# Side-chain chemistry at an antibody interface with RsfS

A tryptophan on a β-strand, with leucine, histidine and phenylalanine for neighbours, is the most distinctive residue of this site on the ribosomal silencing factor RsfS from Eubacteriales. The site also takes in charged strand residues, part of a helix and a threonine-bearing loop. The binder is an antibody Fv.

Target sequence: MEKMIKKIHELLLDKKAQDIVTLSLKEVTTIADYFIVATGTSSTHINALSEHIEKELAKEHVYPKHKEGKLRGEWVLMDYTDIVIHIFNKELRSYYDLERIWNDAKRIEI

Starting Fv: VH: QVQLVQSGAEVKKPGASVKVSCKAFGYTSNDYIIHWVRQAPGQGLEWVGWILFDIGLSRYAQKFQGRVTMTRDTSISTAYMELSRLRSDDTAVYYCARSLVRTREKMDSWGQGTMVTVSS VL: DIQMTQSPSSVSASVGDRVTIACQASQYISNYLNWYQQRPGKAPQLLIYKASKLQSGVPSRFSGSGSGTDFTLTINSLQPEDFATYYCQQSYTNPYTFGGGTKLEIK

Co-folded model of the target and the binder:
Amino acid sequence: MEKMIKKIHELLLDKKAQDIVTLSLKEVTTIADYFIVATGTSSTHINALSEHIEKELAKEHVYPKHKEGKLRGEWVLMDYTDIVIHIFNKELRSYYDLERIWNDAKRIEI
Amino acid sequence: QVQLVQSGAEVKKPGASVKVSCKAFGYTSNDYIIHWVRQAPGQGLEWVGWILFDIGLSRYAQKFQGRVTMTRDTSISTAYMELSRLRSDDTAVYYCARSLVRTREKMDSWGQGTMVTVSS
Amino acid sequence: DIQMTQSPSSVSASVGDRVTIACQASQYISNYLNWYQQRPGKAPQLLIYKASKLQSGVPSRFSGSGSGTDFTLTINSLQPEDFATYYCQQSYTNPYTFGGGTKLEIK
């Protein structure tokens, strides 16, 4: 689990995602073990981030259960069952404010 | 106050699909969870799954995996549960129930239920 | 899946009686246990959450206790409106599961 979170973090950094935050949900909800939240600067950048992650994880035979582009590509959700990745533009990240909604979650330092 | 109103009763043939709706009233934000729970006639309660209404992330009990889909439309405050390849033992009242994200373990508001009857 | 076993399956009691209902989980669930009341033809209503916390608007004659695998719902001084079916439910892991129910009947 820690290796997968670290790898996703590195893939996001490779393509210059901003403000990468990992939340542990293990003691809060059963919907996932972790949320990884990051910011992209445009819909094109958000798509590039999500494609990079999907391509690199596929090399290790890791596939998302569900992937969804929302609001014309300004938010992408990648559901890897135990890990759910959210890539927002800055405005939508502030609007949805997952860090505030899940403030009972532990922030994981990578 | 907060109220959940479900779509009306349905009669279906085996092999068909059913889509039940659950509309939320009195909510000011989308940061809640909708659970789906069913109850066969004369029997107990069975959890089907849940959806995070805000972000659309859903999880299903393994028994229903592959036959159930949960969705929502935030513009009309409505959640949906679709169950496919219906069998007679899917005959039940289907309830939607709410929990707040921060209190996920308690279903503190319930819809009135939707009777789904599967018969040939 | 975590099995939730309720006992008894039914109980007859009189107004004013004290009734206890037991719920046992097949494995550790901490305090992630809820209690619901269901009257005939009606949706369930939440009574107790996190094993012992009383839901807003629920009378103080209802109480819950327990942790781990063994839990109890207690109704002190039974009232006419308390005759219903009671369900325990774990929220520790997916799938959430309910006990088989305990039907409380007037004697």
């Amino acid at each position: 689990m820690e290796k997968m979170i670290k790898k996703i973090h590195e893939l996001l950094l490779d393509k210059k995602a901003q403000d990468i935050v990992t939340l542990s949900l293990k003691e809060v909800t059963t919907i996932a073990d972790y949320f990884i939240v990051a910011t992209g600067t445009s819909s094109t950048h958000i798509n590039a981030l999500s494609e990079h992650i999907e391509k690199e994880l596929a090399k290790e035979h890791v596939y998302p259960k569900h992937k969804e582009g929302k609001l014309r590509g300004e938010w992408v959700l990648m559901d890897y069952t135990d890990i759910v990745i959210h890539i927002f533009n800055k405005e939508l990240r502030s609007y949805y404010d997952l860090e505030r909604i899940w403030n009972d979650a532990k922030r994981i330092e990578i | 106050q907060v109220q959940l109103v479900q779509s009306g009763a349905e009669v279906k043939k085996p092999g068909a699909s059913v889509k039940v709706s659950c509309k939320a009233f009195g909510y000011t934000s989308n940061d809640y969870i909708i659970h789906w729970v069913r109850q066969a006639p004369g029997q107990g309660l069975e959890w089907v799954g849940w959806i995070l209404f805000d972000i659309g992330l859903s999880r299903y009990a393994q028994k229903f995996q592959g036959r159930v889909t949960m969705t929502r439309d935030t513009s009309i405050s409505t959640a949906y549960m679709e169950l496919s390849r219906l069998r007679s033992d899917d005959t039940a009242v289907y309830y939607c129930a709410r929990s707040l994200v921060r209190t996920r373990e308690k279903m503190d508001s319930w819809g009135q239920g939707t009777m789904v009857t599967v018969s040939s | 899946d975590i099995q939730m076993t309720q006992s008894p399956s039914s109980v007859s009691a009189s107004v004013g009686d004290r009734v206890t209902i037991a719920c046992q989980a097949s494995q550790y669930i901490s305090n992630y246990l809820n209690w619901y009341q269901q009257r005939p033809g009606k949706a369930p209503q939440l009574l107790i959450y996190k094993a012992s916390k009383l839901q807003s608007g629920v009378p103080s004659r209802f109480s819950g206790s327990g942790s781990g695998t063994d839990f109890t719902l207690t109704i002190n001084s039974l009232q006419p409106e308390d005759f219903a079916t009671y369900y325990c439910q774990q929220s520790y892991t997916n799938p959430y599961t309910f006990g088989g129910g305990t039907k409380l009947e007037i004697k």

Every structure and effect on binding described here is computed, not measured. Numbering runs sequentially along each chain, and binder residues are labelled VH or VL. Each design is built from, and compared with, the best so far, called the template.

## VH D to N at position 54, VH I to F at position 55 and VL Y to N at position 32

Consider these three mutations together. Initially, VH D54 rests against target Y96, VH I55 contacts target F35 and W75 while its backbone hydrogen-bonds to K70, and VL Y32 grazes target E27. Relative to the starting Fv, predicted affinity is raised, and this design becomes the template.

VH F55 sits among target W75, L77, H86, F88, Y96 and L98. VH N54 stays against target Y96, and VL N32 has no lasting contact. Salt bridges also appear from VH R72 to target E68 and from VH R104 to target D104. A phenyl ring plausibly fills this largely aromatic pocket better than isoleucine, although no mutation can be credited separately.

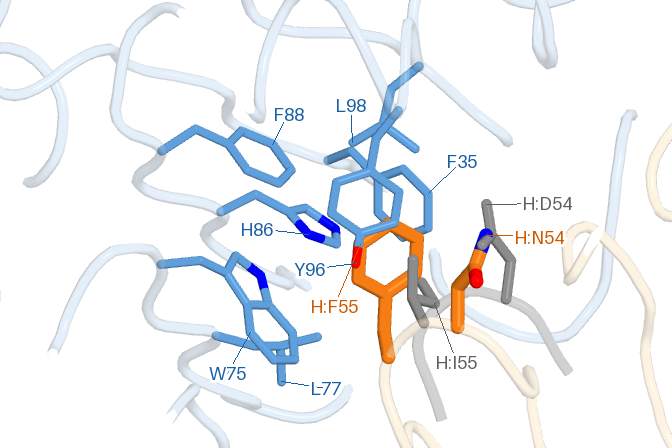
VH I to F at position 55 and D to N at position 54, with old side chains gray, new ones orange, and target residues including W75, F88 and Y96 blue. The close-ups each come from a single predicted structure, whose polar contacts are dashed; a bond that most other predictions lack is treated as absent in the text.

## VH R to H at position 104

VH R104, in CDR-H3, hydrogen-bonds to the backbone of target V28, lies against T29 and W102, and pairs with D104. In predicted binding, the histidine variant greatly underperforms the template.

The variant cannot be placed reliably on the target. Histidine is shorter and mostly neutral, so it probably cannot reproduce arginine's reach or charge pairing.

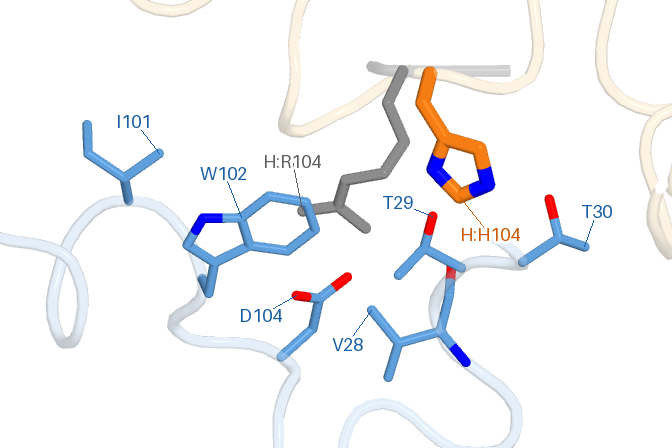
VH R to H at position 104, overlaid on the template's pose near target V28, T29, W102 and D104.

## VH L to I at position 57

VH L57, in CDR-H2, touches target I31, F35, D79 and V84. Exchanging it for isoleucine seems to hurt predicted binding, so leucine stays.

VH I57 meets target I31, F35, L77 and V84. Nearby, VH W50 gains target T30 and VH L52 loses target W102. Since size and hydrophobicity hardly change, the cost may come from branching closer to the backbone.

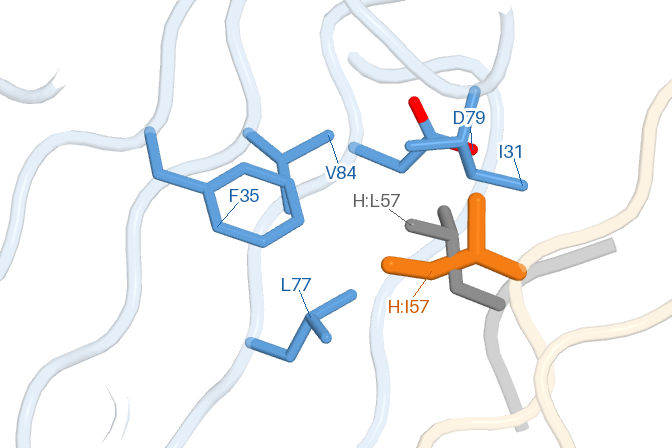
VH L to I at position 57, with target I31, F35, L77, D79 and V84.

## VH G to T at position 56, VH R to L at position 104 and VL T to Q at position 93

VH G56 only brushes target H66, as VL T93 does target T30, whereas VH R104 links the target's V28 backbone and D104. With all three mutations, computed binding comes out far weaker than for the template.

No dependable arrangement of the complex emerges. Losing the arginine's polar contacts would fit the histidine result, but replacing a flexible glycine or enlarging the VL residue may also contribute.

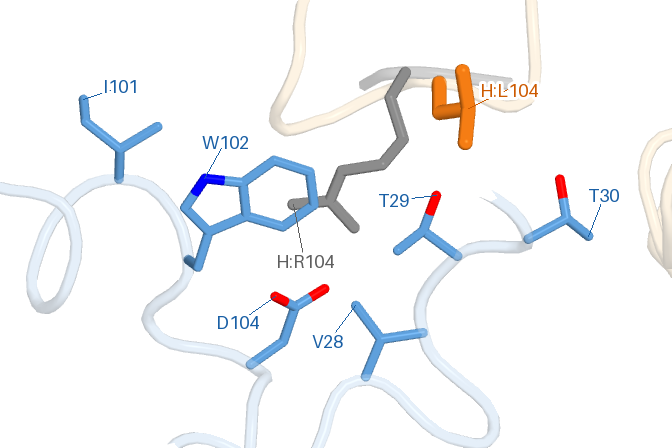
VH R to L at position 104, superimposed on the template's pose beside target V28, T29, W102 and D104.

## VL T to S at position 93

VL T93, in CDR-L3, makes only glancing contact with target T30. In the presence of serine, modelled binding appears unaffected, and the template is retained.

VL S93 touches the same residue just as lightly, suggesting that threonine's methyl group does little at this edge of the interface.

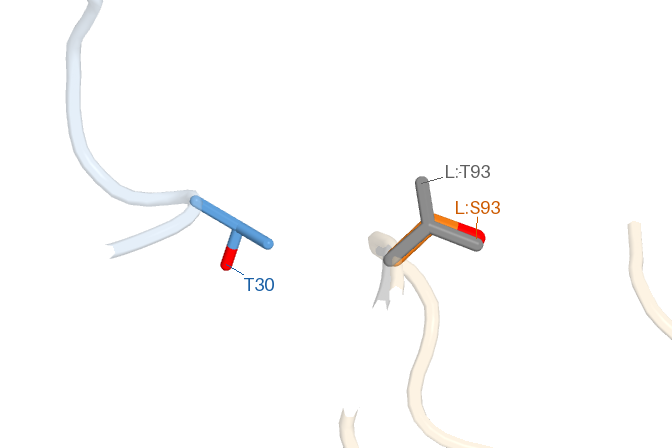
VL T to S at position 93, beside target T30.

## VH F to P at position 53

Consider proline in place of VH F53, a CDR-H2 residue with no persistent target contact. Predicted affinity is neither appreciably raised nor lowered, and the mutation is not carried forward.

Proline also stays clear of the target. Contacts shift around it: VH I33 and V101 reach target I31, for example, while VH L57 loses target I31 and F35. These gains and losses may roughly cancel.

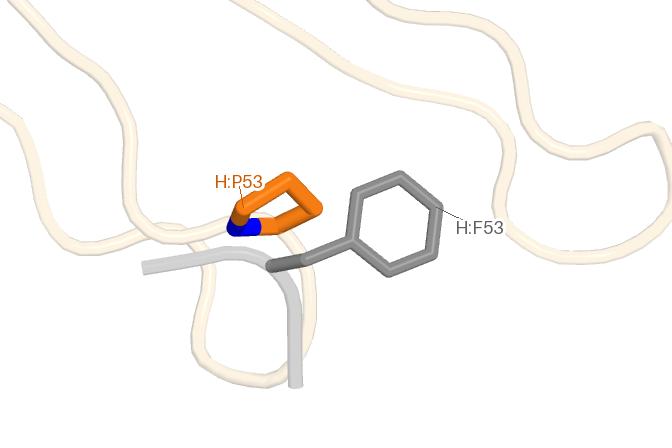
VH F to P at position 53, with no target residue near enough to draw.

## VH R to M at position 59

VH R59 forms a salt bridge with target D79, leans on I31, and hydrogen-bonds to the backbones of I31 and T81. The methionine variant's predicted binding falls far short of the template's.

Its position on the target is uncertain. Methionine keeps a long, flexible chain but has neither charge nor side-chain hydrogen-bond donors, which suggests that arginine's guanidinium group matters here.

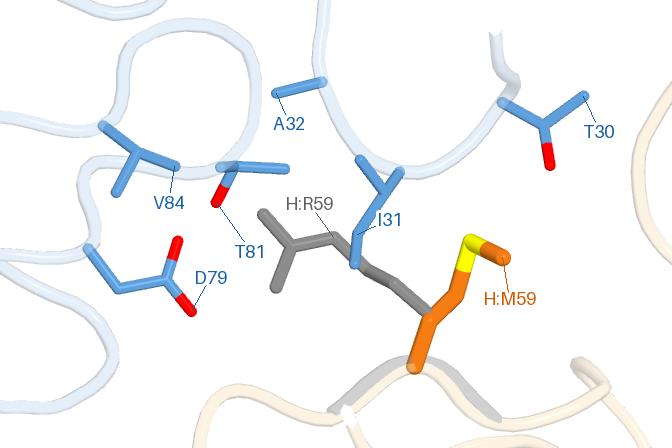
VH R to M at position 59, placed on the template's pose with target I31, D79 and T81.

## VH I to L at position 33

VH I33, in CDR-H1, does not consistently reach the target. The mutation to leucine seems to help predicted binding, and it enters the template.

VH L33 now lies against target I31. VH R102 and VL N94 gain hydrogen bonds to the target backbone at I101 and T30, respectively, while VH L52 and L57 give up some contacts. Leucine branches farther from the backbone, which probably brings its nonpolar bulk within reach of the target loop.

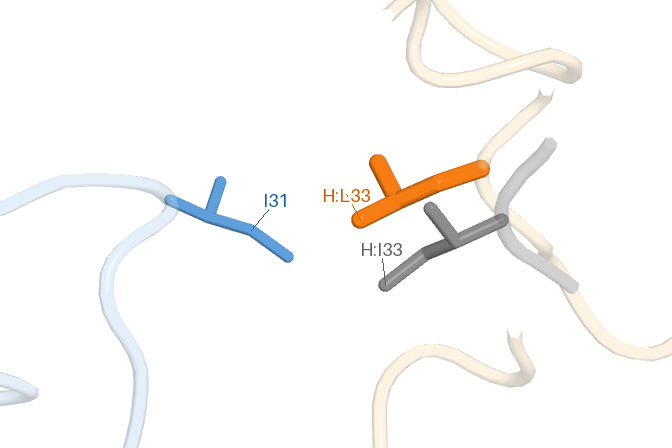
VH I to L at position 33, next to target I31.

## VH V to M at position 101

VH V101, in CDR-H3, contacts target I31 and W102. With methionine there, computed binding comes out stronger than for the template, which this design replaces.

VH M101 lies along target I101 and W102, and its backbone hydrogen-bonds to that tryptophan. VH D31 also gains contact with target I101, although VL N94 loses its hydrogen bond. The longer, pliable side chain likely follows this hydrophobic surface better than valine does.

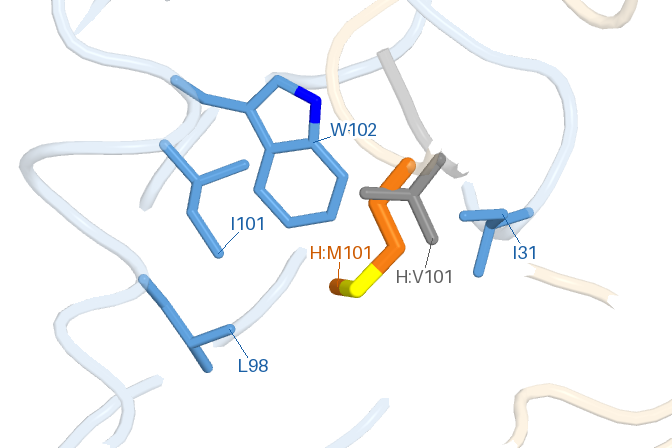
VH V to M at position 101, among target I31, L98, I101 and W102.

## VH L to A at position 52

VH L52, in CDR-H2, sits against target I31. In the presence of alanine, modelled binding appears sharply diminished, so leucine is kept.

VH A52 makes no sustained contact, and VH F55 loses target F88 and Y96 while gaining F35. Leucine may therefore both cover the target's isoleucine and help hold the phenyl ring in its pocket.

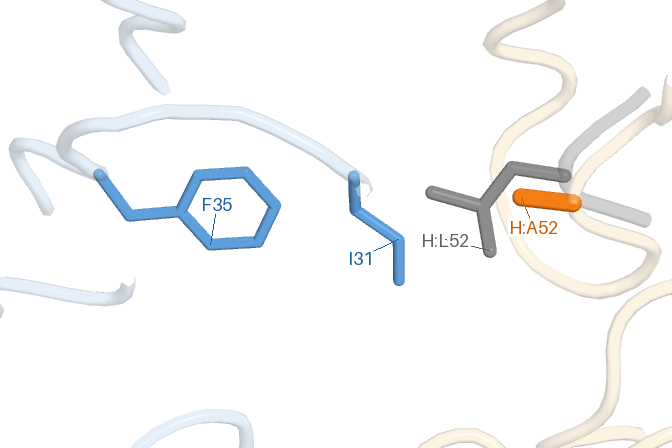
VH L to A at position 52, with target I31 and F35.

## VH L to M at position 57

Consider methionine in place of VH L57, which now touches target L77, D79 and V84. Relative to the template, predicted affinity is greatly lowered.

VH M57 touches the same residues, so the contacts do not explain the loss. Together with the isoleucine result, it suggests a preference for leucine's particular shape.

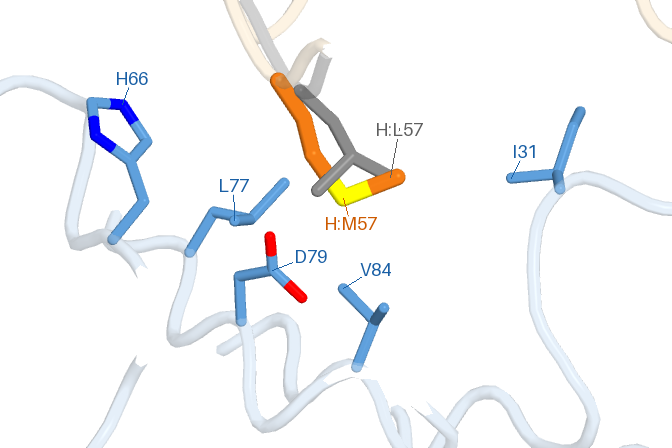
VH L to M at position 57, near target L77, D79 and V84.

## VH L to Y at position 52, VH R to K at position 59 and VL Y to L at position 92

VH L52 contacts target I31, and VL Y92 skims target T30. VH R59 pairs with target D79 and bonds to the T81 backbone, close to the like charge of K65. The triple variant underperforms the template in predicted binding by a wide margin.

No trustworthy binding geometry results. Tyrosine may crowd the space that leucine fills, and lysine keeps the charge without arginine's hydrogen-bonding geometry, but the effects cannot be separated.

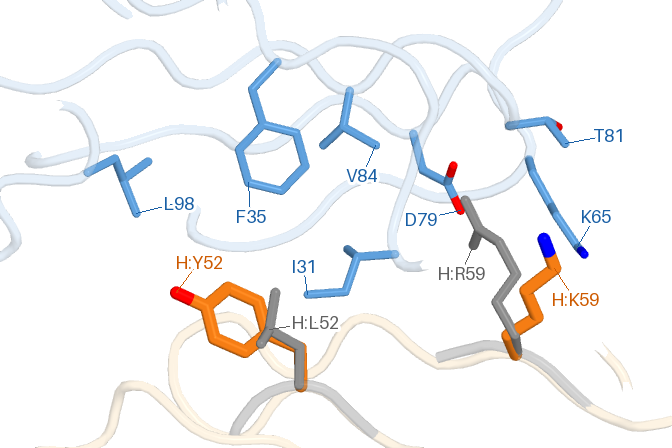
VH R to K at position 59 and L to Y at position 52, overlaid on the template's pose with target I31, K65, D79 and T81.

## VH L to R at position 57, VH R to L at position 104 and VL Y to N at position 96

VH L57 covers target L77, D79 and V84, while VH R104 now only grazes the target loop from K26 to T30. VL Y96 rests on target T30 and hydrogen-bonds to it. Together, the mutations seem to hurt predicted binding severely.

The modelled complex is too uncertain to assign contacts. Arginine may fit poorly against the nonpolar strand residues despite the nearby aspartate, and asparagine may be too short to reach the threonine. No single mutation is isolated as the cause.

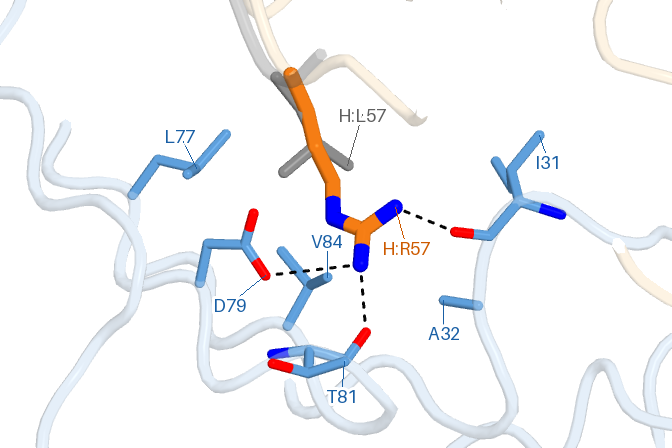
VH L to R at position 57, with target L77, D79 and V84.

## VH L to K at position 52, VH F to T at position 55 and VL Y to H at position 92

VH L52 meets target I31, VH F55 fills the pocket beside target W75, and VL Y92 lightly touches target T30. With these mutations, computed binding comes out much weaker than for the template.

The Fv finds no well-defined placement. Putting a charge beside a nonpolar residue and removing the ring from the pocket are both plausible causes, although their shares are unknown.

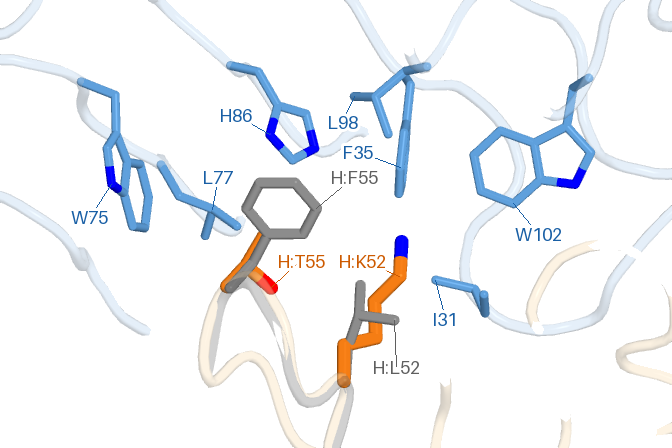
VH F to T at position 55 and L to K at position 52, superimposed on the template's pose near target I31, W75, L77 and H86.

## VH R to D at position 59

VH R59 engages target D79 and the T81 backbone, with the positive charge of target K65 nearby. In the presence of aspartate, modelled binding appears greatly diminished.

The Fv shifts, and VH D59 hydrogen-bonds to target T30 and touches I31. Despite some new contacts elsewhere, VH L33 leaves target I31 and VH M101 loses its backbone hydrogen bond. As with methionine, the missing guanidinium is the likely cause, perhaps compounded by repulsion from target D79.

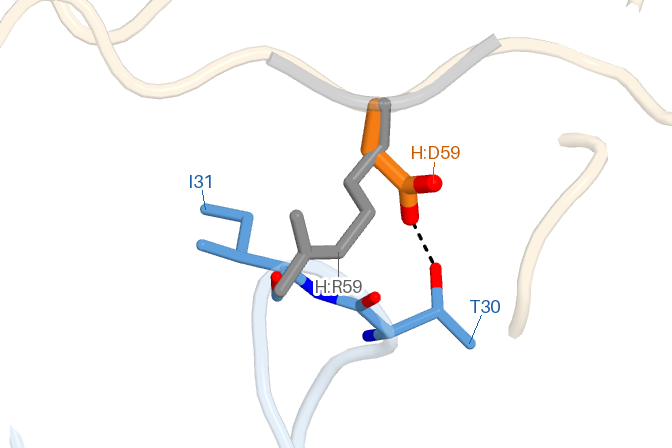
VH R to D at position 59, with the template laid onto the variant's pose beside target T30 and I31.

## The resulting Fv and the preferences of the site

The best design overall arises from VH V to M at position 101, and it also carries VH L33, N54 and F55 and VL N32. Its predicted binding is far stronger than that of the starting Fv, and its interface is modelled with confidence.

Final Fv: VH: QVQLVQSGAEVKKPGASVKVSCKAFGYTSNDYLIHWVRQAPGQGLEWVGWILFNFGLSRYAQKFQGRVTMTRDTSISTAYMELSRLRSDDTAVYYCARSLMRTREKMDSWGQGTMVTVSS VL: DIQMTQSPSSVSASVGDRVTIACQASQYISNNLNWYQQRPGKAPQLLIYKASKLQSGVPSRFSGSGSGTDFTLTINSLQPEDFATYYCQQSYTNPYTFGGGTKLEIK

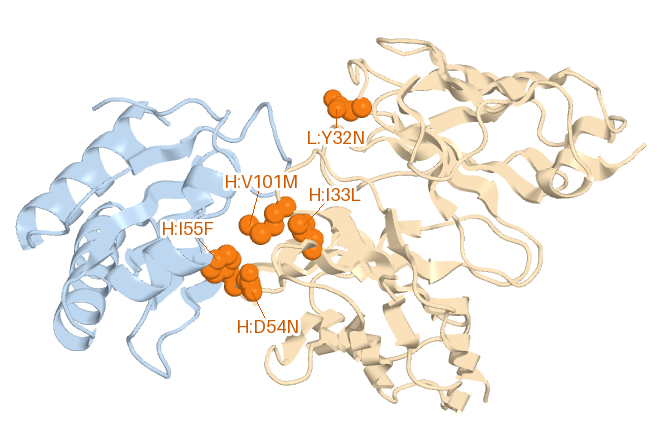
The whole final complex, with the target pale blue, the binder pale orange and side chains that differ from the start as orange spheres.

The predictions favor closely fitted hydrophobic side chains at the centre of this interface. Phenylalanine at VH 55 occupies the pocket beside target W75, although it is never varied alone. Leucines at VH 33 and 52 join VH W50 around target I31, leucine at VH 57 covers target L77 and V84, and methionine at VH 101 follows target I101 and W102.

Among polar residues, they favor arginine at VH 59, facing target D79, and at VH 104, although the latter's contacts are light in the final design. VH E105 and VL Y96 hydrogen-bond to the target's threonine loop, but their individual contributions are untested. VH 53 and VL 93 each tolerate the substitution tried alone. The predictions argue against trimming VH 52, replacing either arginine, or treating isoleucine and methionine as equivalents of leucine at VH 57.